Biochemist: A tyrosine sits among leucines and a methionine on the largely helical site of our target, actin-related protein 2/3 complex subunit 5 from Basidiomycota. Facing it is a 67-residue minibinder with two helices.

The target is MDNFRKIDIDQYDEDVISNEELVEPYPKSPEQALSDAKAKPTEVRTLIGRGDIAGALALILTDYPYGPNVVEAKTVTLQSLLEIVNSTKSSDISAAVKAISLDQRDALMKYLYKGLELGGEGEGINCAVLLGWHERLTEVAGTGCIVRAMSDRRTV

The starting binder is GFSREERKRYRKWLRRLRRIIRRAVRRALRELREQGKGPDSPEYKSIERFARRWDREYREIDRILRQ

Backbone model:
Amino acid sequence: MDNFRKIDIDQYDEDVISNEELVEPYPKSPEQALSDAKAKPTEVRTLIGRGDIAGALALILTDYPYGPNVVEAKTVTLQSLLEIVNSTKSSDISAAVKAISLDQRDALMKYLYKGLELGGEGEGINCAVLLGWHERLTEVAGTGCIVRAMSDRRTV
Amino acid sequence: GFSREERKRYRKWLRRLRRIIRRAVRRALRELREQGKGPDSPEYKSIERFARRWDREYREIDRILRQ
Repeated sequence: MDNFRKIDIDQYDEDVISNEELVEPYPKSPEQALSDAKAKPTEVRTLIGRGDIAGALALILTDYPYGPNVVEAKTVTLQSLLEIVNSTKSSDISAAVKAISLDQRDALMKYLYKGLELGGEGEGINCAVLLGWHERLTEVAGTGCIVRAMSDRRTV
Repeated sequence: GFSREERKRYRKWLRRLRRIIRRAVRRALRELREQGKGPDSPEYKSIERFARRWDREYREIDRILRQ
């Protein structure tokens, strides 16, 4: 009877192989990621003011910071995302979602779940607005978008 | 079909997503009530319809993954 088999099995079993262990690192330094994220809010506000919601989303959802080492950049980016969704009339949501790319829809779904999680924990986030966005995004992109967003190694 | 490992991973994610959605729905409904928008309001009914739709879709996917 080999006592060391239990150790090997535990190393290669389901607890070792998880999405959290396979997260993708961001290719820029934390300083560069934060600088890039901080450069966007003024342009986001301009695009919102012009009614260009899809443009604002595309700006934030292109080259967004991800992974465990760029927390400040991710926080700034989430704040910009929330400003866009909170500034959008309910009747405009579907058009905005249809106008962004498939990759941007999947990234948006990741941010919606992040915001819903924080809002459910009492972070001062308007969950009703985010649920409305979730519903419209799911209608446009299908439930496959949810699966891709949650299995994506690029964590927001 | 899905491998056994893939099924466990998808079911774990679906349970997490279900918890996220249910907590967010509870908070949204509470906040609507605090604004004077009770169960007869269109905003409240819209959130309830969303929750029922999501619960049905969740159960169907979960049933398939348990096979």

Structural biologist: The structures and the outcomes we draw from their interfaces are all computed, not measured.

Biochemist: In the binder's first helix, Tyr10 rests against the target's Val147. Would Y10L give a firmer hold?

Structural biologist: No, the predicted hold is weaker. Leucine touches the target's Met150 instead, while binder Ile20 and Trp54 lose target Tyr113 and Ile146, respectively. The smaller side chain may leave the patch around Val147 poorly covered.

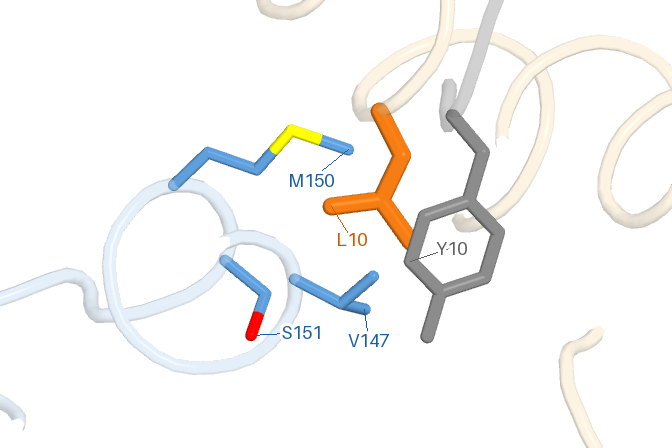
Y10L near target Val147, Met150 and Ser151, with the old side chain gray, the new one orange and target residues blue. Here and below, any dashes link polar atoms that lie close in one sampled model; a bond that most other predictions lack is treated as absent in the text.

Biochemist: Further along that helix, Arg27 hydrogen-bonds to the target's Gly119 backbone and touches its Cys127. Does R27L retain, exceed or fall short of the starting design's binding?

Structural biologist: It is predicted to fall short. Leucine touches both residues but cannot make the hydrogen bond, which passes to binder Arg23. A polar, positive side chain probably suits this glycine-rich, acidic stretch of the target better.

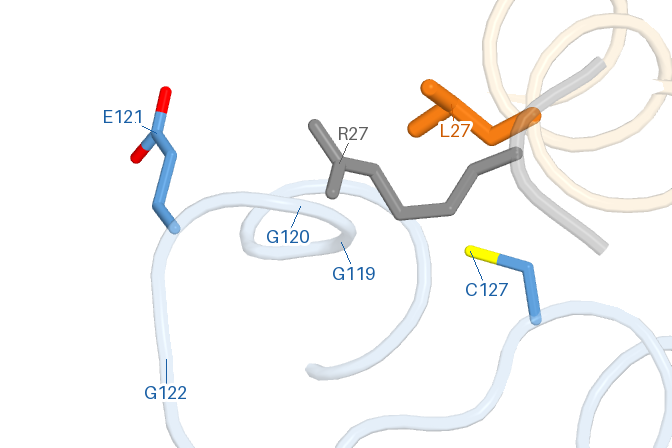
R27L beside target Gly119 through Gly122 and Cys127.

Biochemist: Ile47, in the binder's second helix, sits against target Ala128 and Leu131. How does I47Y change affinity?

Structural biologist: Predicted affinity drops sharply. Tyrosine keeps both partners, but nearby packing changes: binder Ala28 loses target Ala128, while binder Ile21 and Ala24 reach target His134 and Leu131. The ring may be too bulky here.

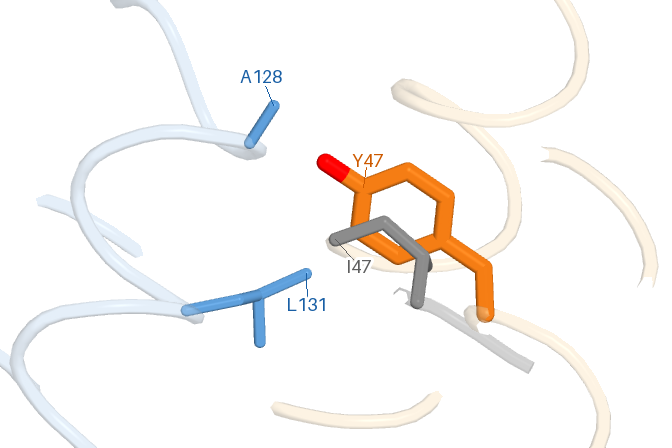
I47Y with target Ala128 and Leu131.

Biochemist: Glu57, in the same helix, only grazes target Thr143. I claim E57D binds about as well as the starting design. True or false?

Structural biologist: False; it is predicted to bind better and becomes the current lead. Aspartate settles against Thr143, and binder Ile61 reaches target Val147, although binder Tyr10 loses that contact. A shorter side chain with the same charge may let this end of the helix fit more snugly.

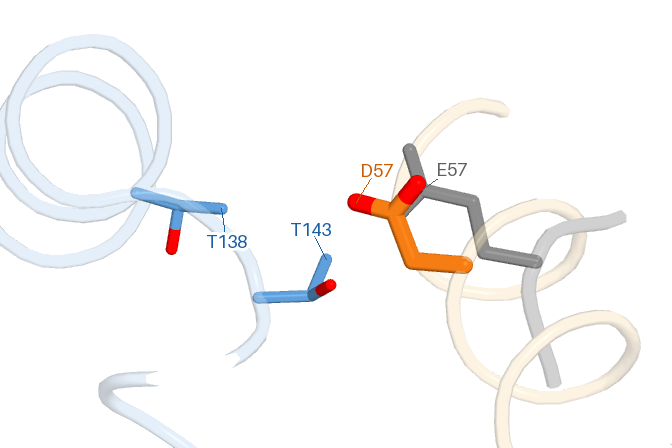
E57D near target Thr138 and Thr143.

Biochemist: Binder Phe50, also in the second helix, lies across target Leu131, His134 and Glu135. Would adding F50S tighten the grip?

Structural biologist: Yes, the modelled grip is firmer, so the current lead now carries E57D and F50S. Serine keeps only Glu135 and hydrogen-bonds to it. Binder Tyr10, Trp13 and Ile21 gain target Met150, Leu22 and His134, respectively. Removing the ring perhaps makes room for the first helix to settle.

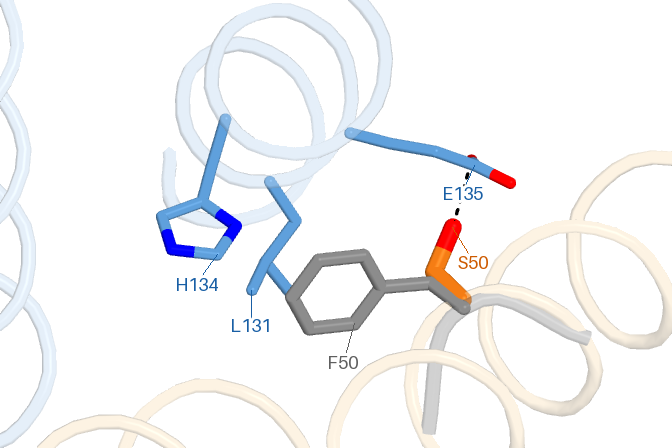
F50S with target Leu131, His134 and Glu135.

Biochemist: Near the end of the second helix, binder Glu60 just brushes target Thr143. Does E60Q match, beat or trail the current lead?

Structural biologist: It matches it in predicted binding and is not kept. Glutamine finds no steady partner, and binder Trp54 loses a hydrogen bond to target Tyr113. The charge at this marginal position seems to matter little.

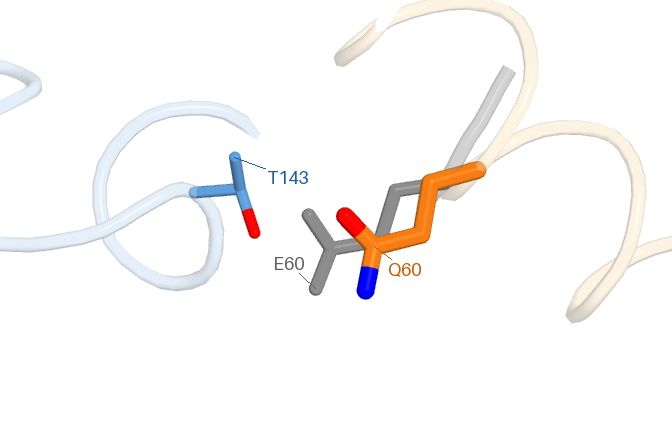
E60Q near target Thr143.

Biochemist: Binder Leu17, in the first helix, nestles against target Tyr113 and Met150, and binder Ser50 bonds to target Glu135. What do L17R and S50P together do to affinity?

Structural biologist: They are expected to lower it greatly. Both positions keep their neighbours, but the hydrogen bond to Glu135 goes, as does the one from binder Trp54 to Tyr113. Arginine brings charge into a hydrophobic patch, and proline can distort a helix. Either or both could be responsible.

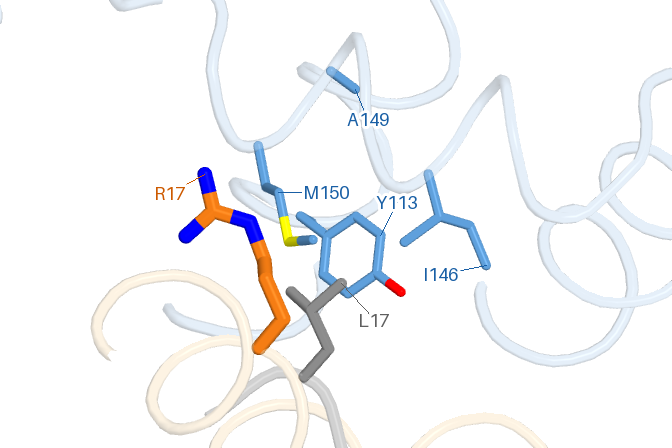
L17R among target Tyr113, Ile146, Ala149 and Met150.

Biochemist: Late in the second helix, binder Ile61 touches target Thr143, Ile146 and Val147. Is it true that I61V binds about as well as the current lead?

Structural biologist: No, its computed binding is worse. Valine retains only Val147, which suggests that isoleucine's extra carbon is needed to span this patch.

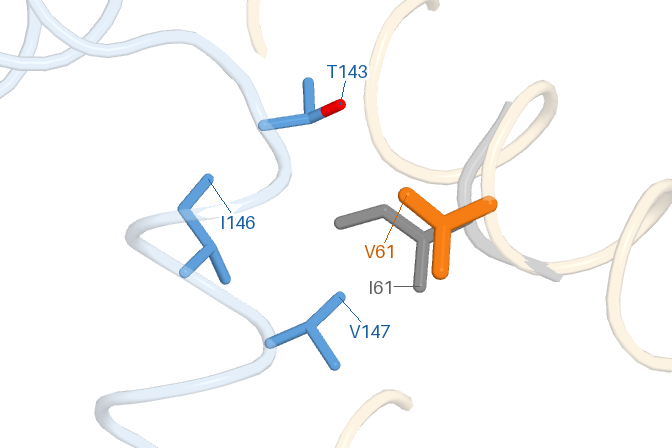
I61V with target Thr143, Ile146 and Val147.

Biochemist: In the current lead, Tyr10 contacts target Val147, Met150 and Ser151. Would Y10L hold on more firmly in this setting?

Structural biologist: No, it is predicted to hold about as firmly, so tyrosine stays. Leucine keeps Met150 and Ser151, while binder Trp13 loses target Leu22 and Ser151. The earlier penalty may be absent because binder Ile61 now covers Val147. A mutation's effect can depend on the rest of the design.

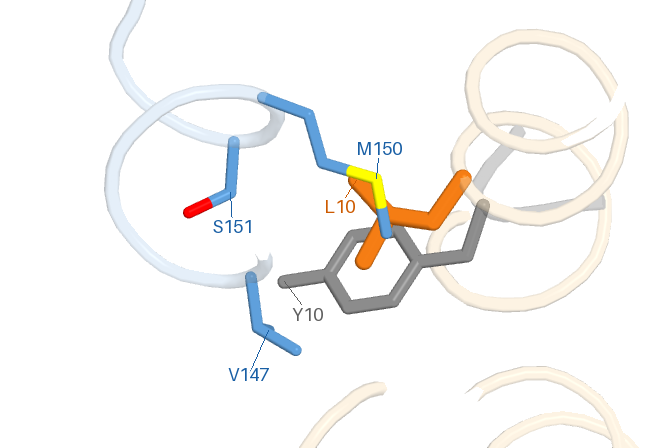
Y10L beside target Val147, Met150 and Ser151.

Biochemist: Binder Arg23, within the first helix, leans on target Gly120. Where does R23P stand against the current lead?

Structural biologist: Its predicted binding falls far short. Proline has no stable target contact, the binder shifts, and binder Trp13, Ile21 and Arg27 lose target Leu22, His134 and Cys127, respectively, despite gains elsewhere. Proline lacks the backbone amide hydrogen that holds a helix together, so distortion is a likely cause.

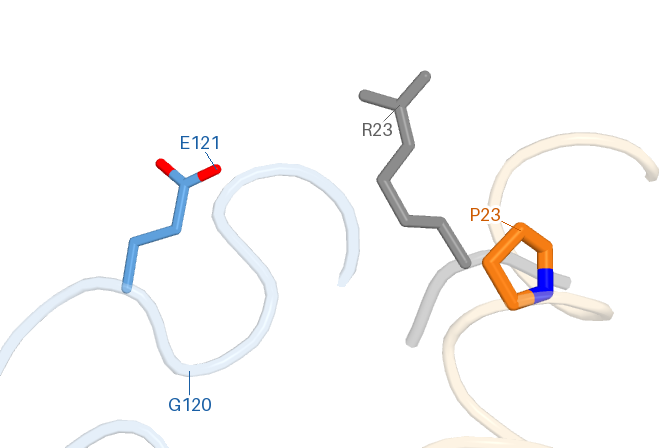
R23P near target Gly120 and Glu121.

Biochemist: Binder Arg33, late in the first helix, makes no lasting contact with the target. How does R33L affect affinity?

Structural biologist: It is expected to leave it unchanged and is not carried forward. Leucine finds no partner either, presumably because the position lies outside the interface.

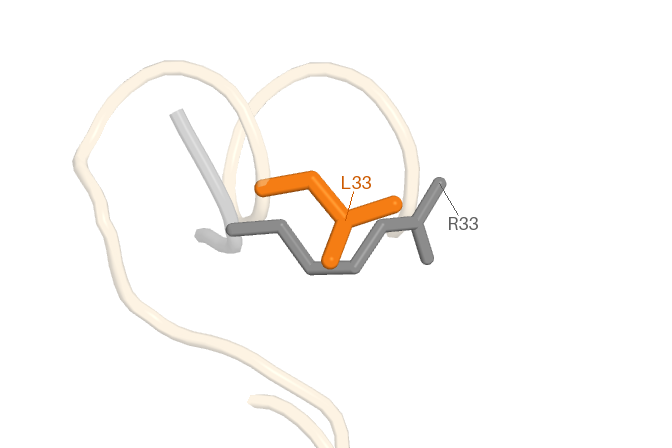
R33L, with no target residue close enough to be drawn.

Biochemist: Binder Tyr10 still meets target Val147, Met150 and Ser151, while binder Arg27 now touches only target Cys127. Suppose I say Y10L with R27K binds about as well as the current lead.

Structural biologist: The predictions agree, and neither mutation is kept. Leucine again gives up Val147. Lysine leaves Cys127, lies along target Gly119 and Gly120, and hydrogen-bonds to the target backbone at Gly119 and Gly122. With Y10L neutral by itself in this lead, lysine looks like an even trade.

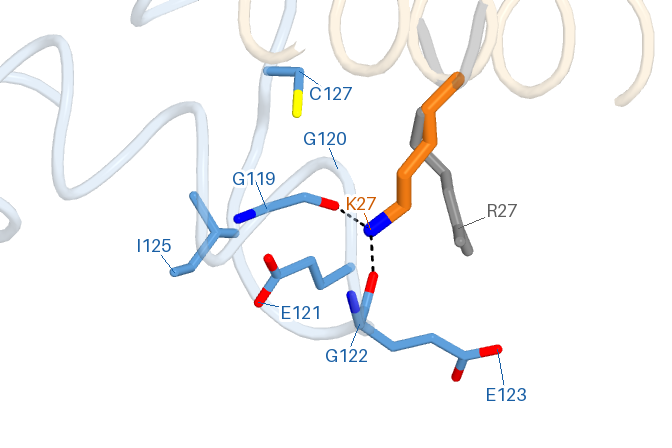
R27K beside target Gly119 through Glu123, Ile125 and Cys127.

Biochemist: In the first helix, binder Ile20 contacts target Leu116 and Glu117, and binder Ala28 contacts target Cys127 and Ala128. Would I20P with A28V strengthen the hold?

Structural biologist: No, the modelled hold weakens. Both keep their partners and proline adds target Tyr113, but the binder repositions and its Arg16 loses a salt bridge to Glu117. Proline may strain the helix, or valine may crowd a tight spot; this variant cannot separate the two.

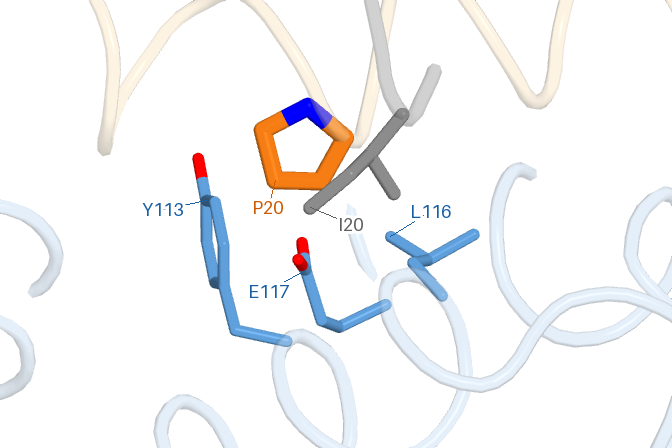
I20P with target Tyr113, Leu116 and Glu117.

Biochemist: Early in that helix, binder Arg9 rests on target Leu22. Does R9I preserve, improve or weaken binding?

Structural biologist: It preserves predicted binding, and the current lead stands. Isoleucine makes no steady contact, and binder Trp54 loses a hydrogen bond to target His134. Neither lost interaction appears essential.

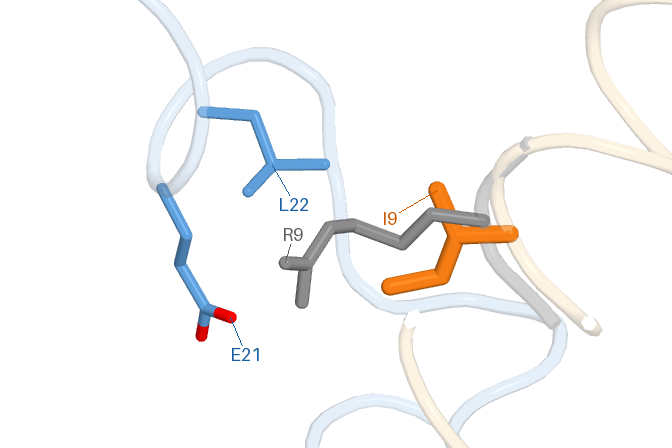
R9I near target Glu21 and Leu22.

Biochemist: Back to binder Arg23, against target Gly120. What does R23K do to affinity?

Structural biologist: Computed affinity hardly moves, so arginine stays. Lysine only skims target Gly120 and Glu121. Loosening this contact costs little, which supports the idea that proline's penalty here comes from the backbone.

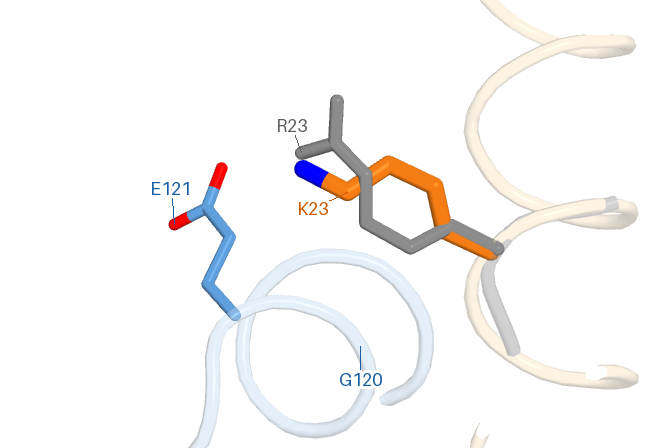
R23K near target Gly120 and Glu121.

Biochemist: Binder Ile47 touches target Ala128 and Leu131, and binder Ser50 hydrogen-bonds to target Glu135. True or false: I47V with S50A binds about as well as the current lead?

Structural biologist: False; it is predicted to bind better and becomes the current lead. Valine keeps only Ala128, and alanine touches Glu135 without the hydrogen bond. The binder shifts, its Arg49 forming a salt bridge with Glu135 and its Arg27 bonding to the target's Gly119 backbone, while its Ile21 leaves target His134. Smaller side chains may allow better seating, though neither mutation can be credited alone.

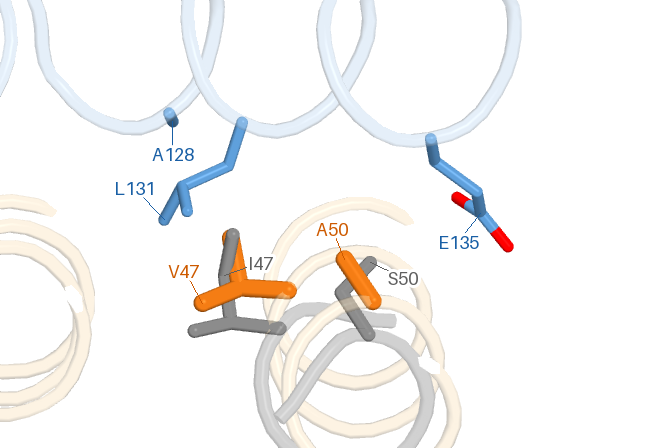
I47V and S50A with target Ala128, Leu131 and Glu135.

Biochemist: Binder Arg27 now bonds to target Gly119 and touches target Gly122. Would R27K on its own hold more firmly?

Structural biologist: No, the expected hold is about the same, and arginine remains. Lysine bonds to the backbones of both glycines and also touches target Gly120. Either positive side chain seems to serve, and an added hydrogen bond need not bring a gain.

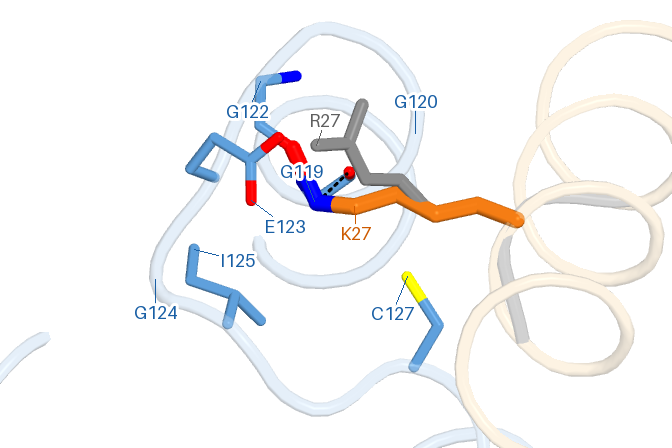
R27K beside target Gly119, Gly120, Gly122 and Cys127.

Biochemist: Which design is best overall?

Structural biologist: The one carrying I47V, E57D and F50A, the last reached by way of serine. It is predicted to bind far better than the starting design, and its interface is modelled with confidence.

Its sequence is GFSREERKRYRKWLRRLRRIIRRAVRRALRELREQGKGPDSPEYKSVERAARRWDRDYREIDRILRQ

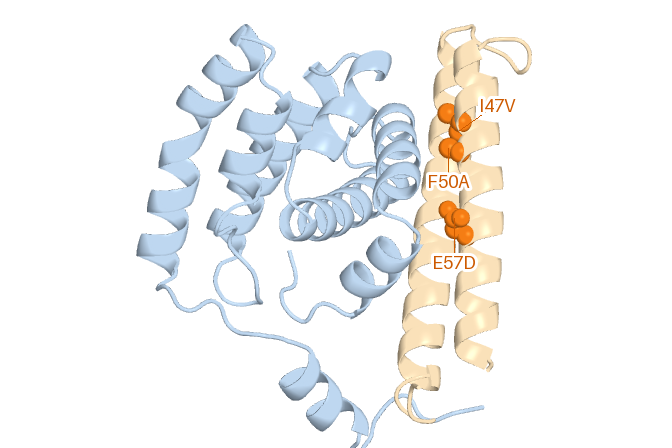
The final complex, with the target pale blue, the binder pale orange and the side chains that differ from the start as orange spheres.

Biochemist: So what does this target want from a binder?

Structural biologist: The predictions favor a hydrophobic face on the first helix. Binder Tyr10, Trp13, Leu17 and Ile21 cover the region around target Met150 and Tyr113, and binder Ile20, Ala24, Val25 and Ala28 follow target Leu116, Cys127, Ala128 and Leu131. On the second helix, binder Trp54 meets target Tyr113 and His134, and isoleucine at 61 spans target Thr143, Ile146 and Val147.

Positive side chains border that face, with binder Arg16 pairing with target Glu117, and binder Arg49 and Arg53 with target Glu135. Many of these roles rest on the modelled contacts alone. The variants themselves favor arginine or lysine at binder position 27, small side chains at 47 and 50, and aspartate over glutamate at 57.

They argue against a bulky ring at 47 or 50, leucine at 27, shortening Ile61, and proline within the helices, most clearly at 23. A charge at 17 is also suspect, although it appears only alongside a proline.